Designing a minibinder for a bacterial DUF433 domain-containing protein

Target DUF433 domain-containing protein: MLALSYPHIEKNENQPARLQRFPRIRVAQIVMDYLAYGWSVEEMCRQHPYLSHAEAHAAMGYYFDHQEEVDQEIREEWEQVQETNNPSVQSPFYSRMKAKGLL

Starting binder: SKSFLRYLSRREKRAIVMYAVSHFGREEANYIADRAVDALEKLLKLDAEAMEDAFSTLISVFPKIPFEQAKKLVEQLEKEVKEEAQ

The two are predicted to dock like this:
Amino acid sequence: MLALSYPHIEKNENQPARLQRFPRIRVAQIVMDYLAYGWSVEEMCRQHPYLSHAEAHAAMGYYFDHQEEVDQEIREEWEQVQETNNPSVQSPFYSRMKAKGLL
Amino acid sequence: SKSFLRYLSRREKRAIVMYAVSHFGREEANYIADRAVDALEKLLKLDAEAMEDAFSTLISVFPKIPFEQAKKLVEQLEKEVKEEAQ
């Protein structure tokens, strides 16, 4: 399974999984729509007219066979956001929650 | 620091929260994400800086805590949003 290629999907070492036709579109981006909104492939394609049904199905299939990998790719994208934002340093909300024993 | 968080759509906020709680079961993650985003959207309308503070805190801590603790944090956020709306 590790060597199995997915139609429409490209995954290289140290790079996020992405569409072959549109390499700037990552599987993680398509999956985020699914996770956030519960969109079917049909709805994904309606919202993203450049995306074919075959590509959307391939992205979702890849995701379900490689959930830990794709979840990690999403986490890595958001780690960059979180590193520029450190709530424990100057966060009134964090401080209140900690004082209440919730953190 | 300048935050982009106040400019994210609801869809983007929910996706980020779902990512942060991805170690929960699916139903638990949906429960947290729906409630947290609803509260953050209300807070954004009242106090954008408070929304950014709460949102950045939640996405930072959610990956590190169990479901019941995340639930209590969201409940407290909901309470604070109601108090601010008065």

Every structure and binding outcome here is computed rather than measured.

1. Q: Could you tell me whether S56L+L77G improves the binder's affinity? A: No, predicted affinity drops, and the starting design remains the current lead. Binder Ser56 grazes target Asn85 and binder Leu77 rests against target Phe93, but the variant cannot be reliably placed. Glycine removes a hydrophobic side chain and may weaken helix 4.

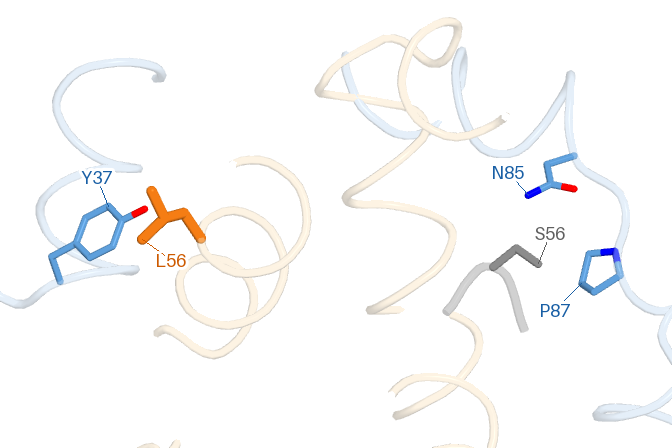
S56L, overlaid on the earlier pose, with the old side chain gray, the new one orange and target Tyr37, Asn85 and Pro87 blue. Only one of the repeated predictions is pictured each time, with dashes for its possible hydrogen bonds; the text goes by what most predictions agree on, which may be fewer bonds.

2. Q: Is Y19M+L73I bad news for binding? A: No, predicted binding rises sharply, making this the current lead. In helix 1, binder Tyr19 touches target Ile74 and Trp78 and hydrogen-bonds to the Arg75 backbone. With the pose shifted, flexible methionine lies against target Leu35, Asp71 and Ile74. In helix 4, isoleucine trades target Leu102 for Phe93, keeping Met97 and Leu103. Either mutation may improve the hydrophobic fit.

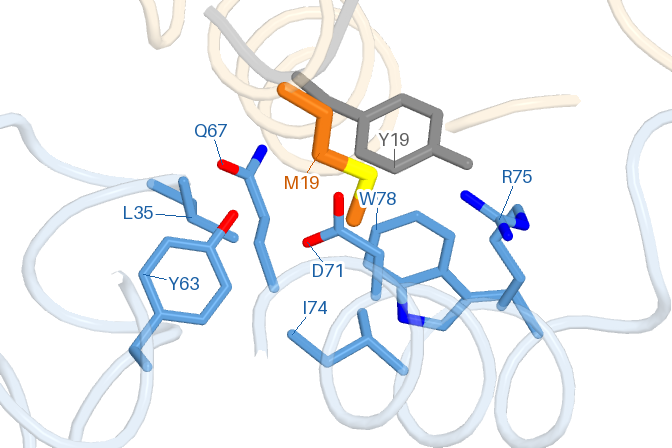
Y19M with target Leu35, Asp71, Ile74, Arg75 and Trp78.

3. Q: Does M19Q+R26E tend to improve or spoil binding? A: It is predicted to spoil it badly. The binder shifts, and polar glutamine leaves methionine's largely hydrophobic patch, merely brushing target Pro49. In helix 2, binder Arg26 touches target Tyr34 and Ser40, whereas the shorter, oppositely charged glutamate finds no lasting partner.

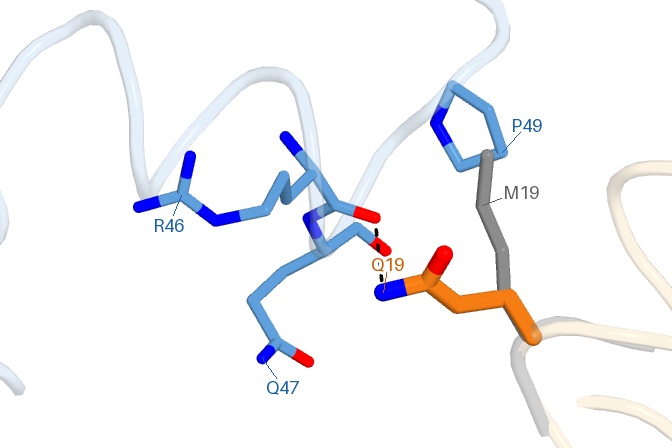
M19Q with target Arg46, Gln47 and Pro49, the old binder overlaid on the new pose.

4. Q: Is E12Q+Q76E likely to make the binder stickier? A: Yes, it is predicted to be stickier and becomes the current lead. Binder position 12 touches target Trp78 either way. Binder Glu76 keeps glutamine's contacts with target Met97, Lys100 and Leu102 and adds a salt bridge to that lysine. The charge pairing plausibly helps, though neither mutation is tested alone.

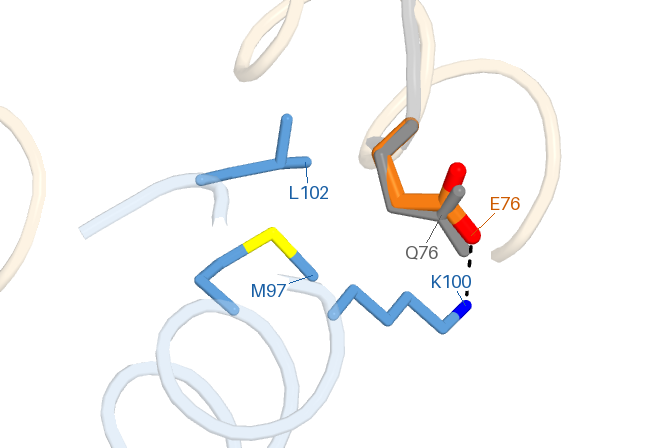
Q76E with target Met97, Lys100 and Leu102.

5. Q: How does R26E+E80Q change affinity? A: It greatly lowers predicted affinity. The pose moves, and binder position 26 again loses target Tyr34 and Ser40. In helix 4, neutral glutamine reduces the salt bridge with target Arg96 to a hydrogen bond. Both losses may matter.

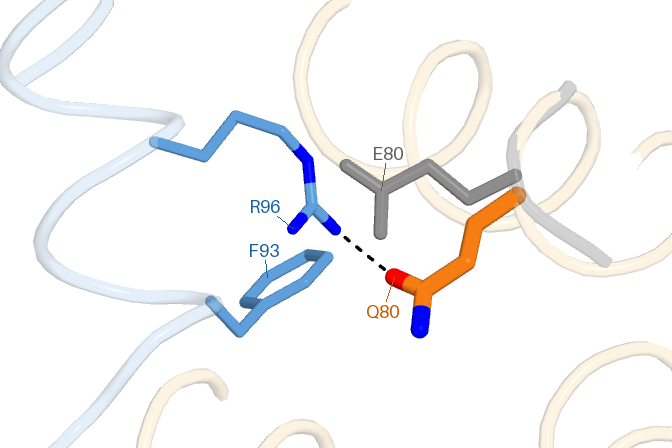
E80Q with target Phe93 and Arg96, the old binder overlaid on the new pose.

6. Q: Does R14M+T57R undermine what the current lead does well? A: Yes, it severely undermines predicted binding. Binder Arg14, in helix 1, hydrogen-bonds to the target's Leu35 backbone, which methionine's side chain cannot replicate. Binder Thr57, in helix 3, bonds to target Ser91 beside Phe93 and Tyr94, where arginine may be too large. The variant has no dependable pose to confirm either idea.

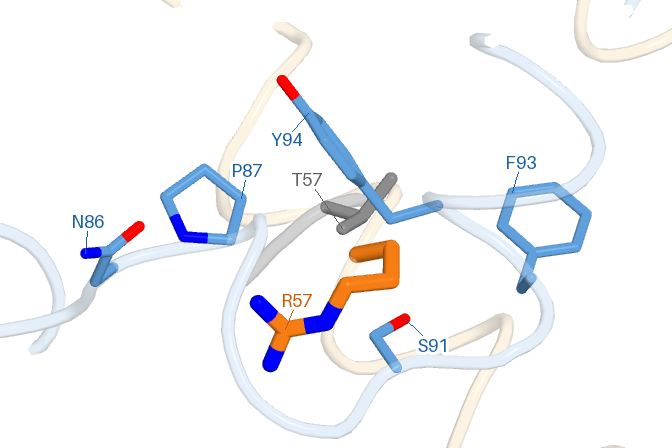
T57R with target Ser91, Phe93 and Tyr94.

7. Q: Could you say whether R14V+V61A improves affinity? A: No, computed affinity drops steeply. Valine loses arginine's hold on target Leu35 and Ala36 as the binder moves. In helix 3, the smaller Ala61 still reaches target Leu103 but not Tyr94, probably burying less hydrophobic surface.

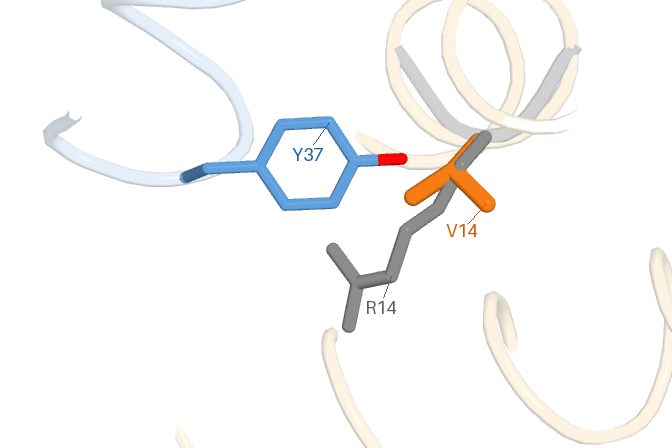
R14V with target Tyr37, the old binder overlaid on the new pose.

8. Q: Is N30Q+E76D bad news for binding? A: Yes, modelled binding suffers greatly. Binder Asn30, in helix 2, hydrogen-bonds to the target's Gly38 backbone, while the longer glutamine holds no contact. In the altered pose, binder Asp76 keeps the salt bridge to target Lys100 but loses Met97. Side-chain length may matter at either site.

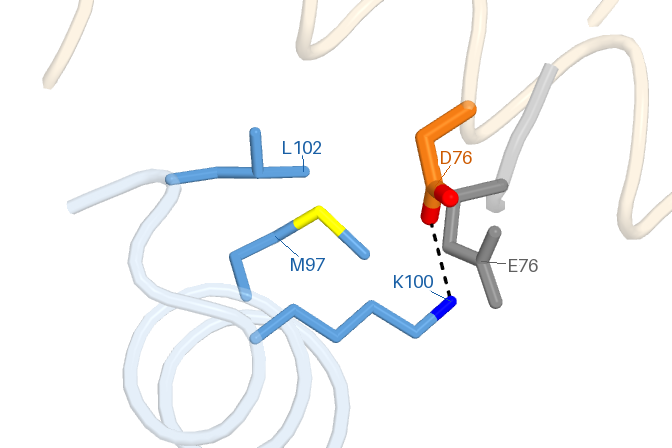
E76D with target Met97, Lys100 and Leu102.

9. Q: Would T57V+S60K tend to improve or spoil binding? A: It is expected to spoil it severely. Valine preserves threonine's contacts with target Phe93 and Tyr94 but lacks the hydroxyl that bonds to Ser91. Nearby, binder Ser60 sits against target Pro87, whereas lysine only skims Asn86. The pose changes, and helix 1 loses contacts too.

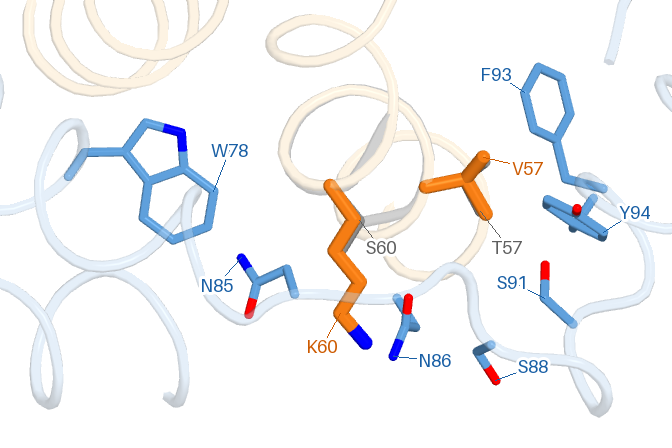
T57V+S60K with target Asn86, Ser91, Phe93 and Tyr94, the old binder overlaid on the new pose.

10. Q: Is M18W+T57M likely to make the binder stickier? A: No, it is predicted to be far less sticky. In helix 1, tryptophan exchanges target Tyr34 for Ala36, bonding to its backbone. Binder Met57 gains target Leu103 but gives up the Ser91 hydrogen bond. The added bulk may force the accompanying change of pose.

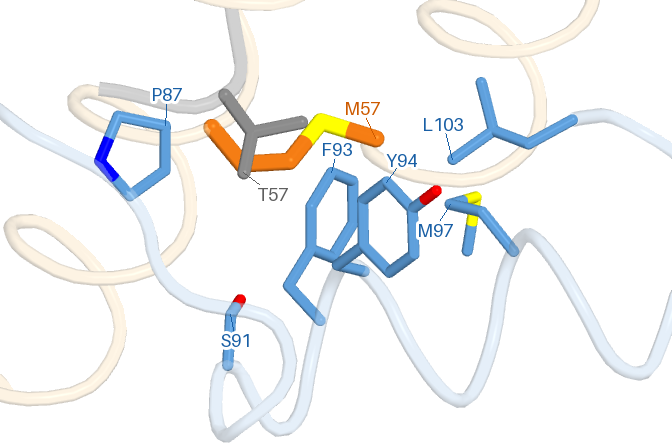
T57M with target Ser91, Phe93, Tyr94 and Leu103.

11. Q: How does L5Y+I16L change affinity? A: It raises predicted affinity, and this becomes the current lead. Binder Leu5, in a loop, has no stable partner, and tyrosine only grazes target Thr84. In helix 1, leucine retains target Trp78 and adds Arg75, perhaps because its branching fits better. Binder Arg26 also gains a hydrogen bond to the target's Gly38 backbone.

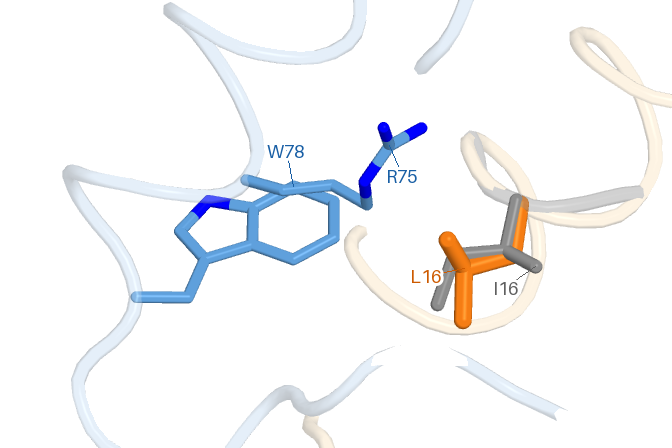
I16L with target Arg75 and Trp78.

12. Q: Does N30Q+A54Y undermine the current lead's strengths? A: Yes, predicted binding is far weaker. Glutamine again forfeits the bond to target Gly38. In helix 3, tyrosine keeps alanine's contact with target Phe93 and bonds to Arg96, but binder Leu77 loses that phenylalanine, possibly crowded out by the new ring.

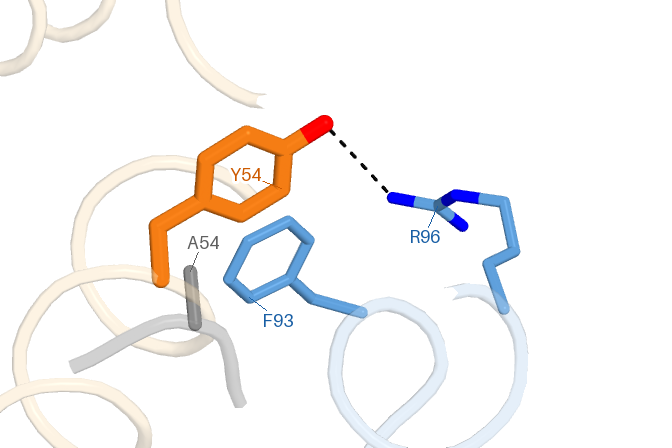
A54Y with target Phe93 and Arg96.

13. Q: Could you tell me whether R14E+A54V improves affinity? A: No, predicted affinity falls sharply. Glutamate cannot donate arginine's hydrogen bond to target Leu35 and instead meets Met32 in a shifted pose. Binder Val54 keeps target Phe93, so the charge reversal looks the likelier cause, though it is not isolated.

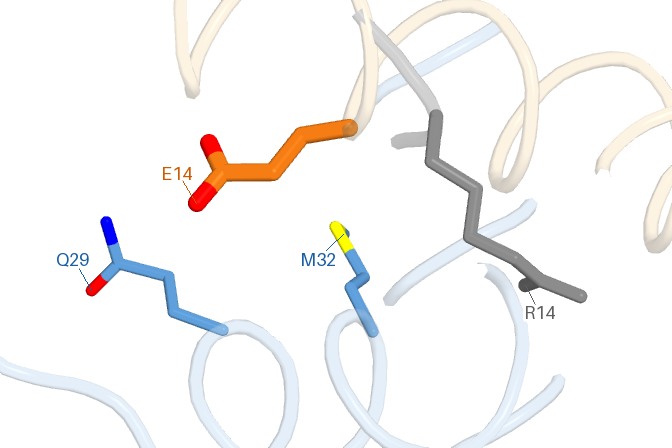
R14E with target Gln29 and Met32, the old binder overlaid on the new pose.

14. Q: Is Q12H+D53Y bad news for binding? A: Yes, computed binding suffers heavily. Histidine touches target Trp78 as glutamine does. Binder Asp53, in helix 3, hydrogen-bonds to target Ser91 and the Phe93 backbone. Tyrosine bonds to that serine through its own backbone and leans on target Pro92 but loses Phe93, suggesting that a compact acceptor fits better.

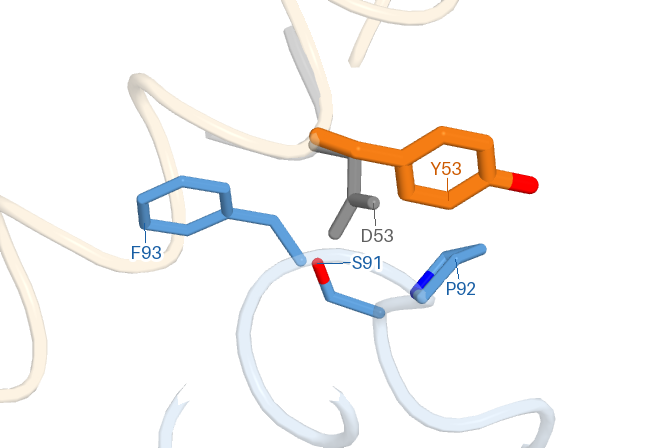
D53Y with target Ser91, Pro92 and Phe93.

15. Q: Does M18F+I73L tend to improve or spoil binding? A: It is predicted to spoil it greatly. The binder moves, and rigid phenylalanine loses methionine's contacts with target Tyr34 and Leu35. Restoring binder Leu73 gives up target Phe93, mirroring trial 2 and suggesting that isoleucine's shape reaches this ring better.

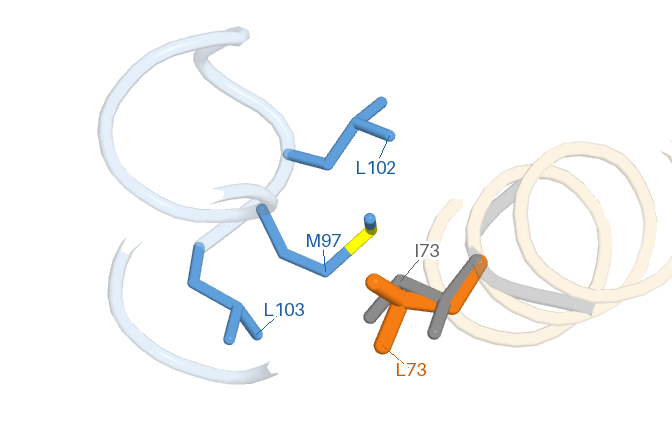
I73L with target Met97, Leu102 and Leu103, the old binder overlaid on the new pose.

16. Q: Is R11L+R14K likely to make the binder stickier? A: No, it is modelled as much less sticky. In helix 1, leucine stays against target Ala36 and Tyr37 but loses arginine's hydrogen bond to the latter. Lysine bonds to the backbone of target Ala36 instead of Leu35, and the pose changes, so positive charge alone may not replace arginine's geometry.

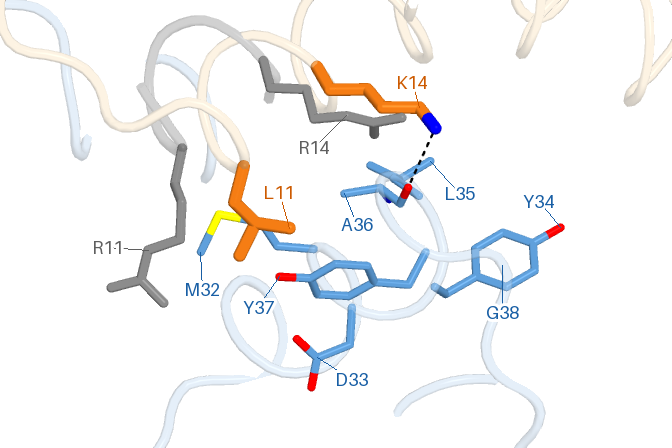
R11L+R14K with target Leu35, Ala36 and Tyr37.

The best design comes from trial 11, carries L5Y+E12Q+I16L+Y19M+L73I+Q76E, and is predicted to bind far better than the start, with a confidently modelled interface.

Final binder: SKSFYRYLSRRQKRALVMMAVSHFGREEANYIADRAVDALEKLLKLDAEAMEDAFSTLISVFPKIPFEQAKKIVEELEKEVKEEAQ

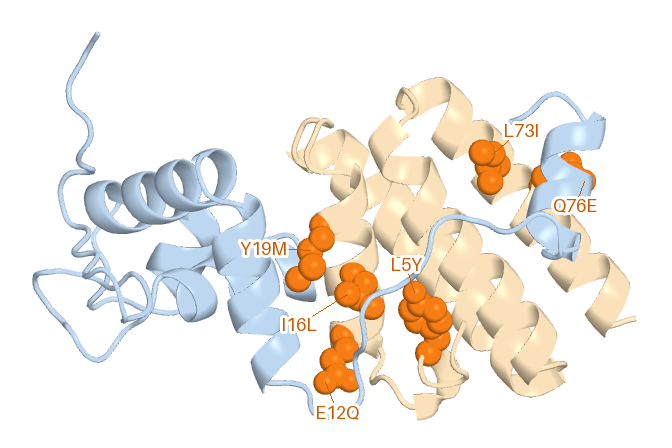
The final complex, with the target pale blue, the binder pale orange and side chains that differ from the start as orange spheres.

The predictions favor a binder that holds two regions of this target, although paired mutations make each single-position preference an inference. In the first, binder Leu16, Met18 and Met19 supply nonaromatic hydrophobic side chains for target Tyr34, Leu35, Ile74 and Trp78. Beside them, binder Arg11, Arg14, Arg26 and Asn30 hydrogen-bond along the target from Leu35 to Gly38.

In the second, the predictions favor compact polar side chains, binder Asp53 and Thr57, at target Ser91. Hydrophobic binder Ala54, Val61, Ile73 and Leu77 cover the patch formed by target Phe93, Tyr94, Met97 and Leu103, while binder Glu76 and Glu80 pair with target Lys100 and Arg96. The predictions disfavor variants that replace the binder's interface arginines, lengthen Asn30, shorten Val61, Glu76 or Leu77, put aromatic rings at positions 18, 53 or 54, or remove Thr57's hydroxyl.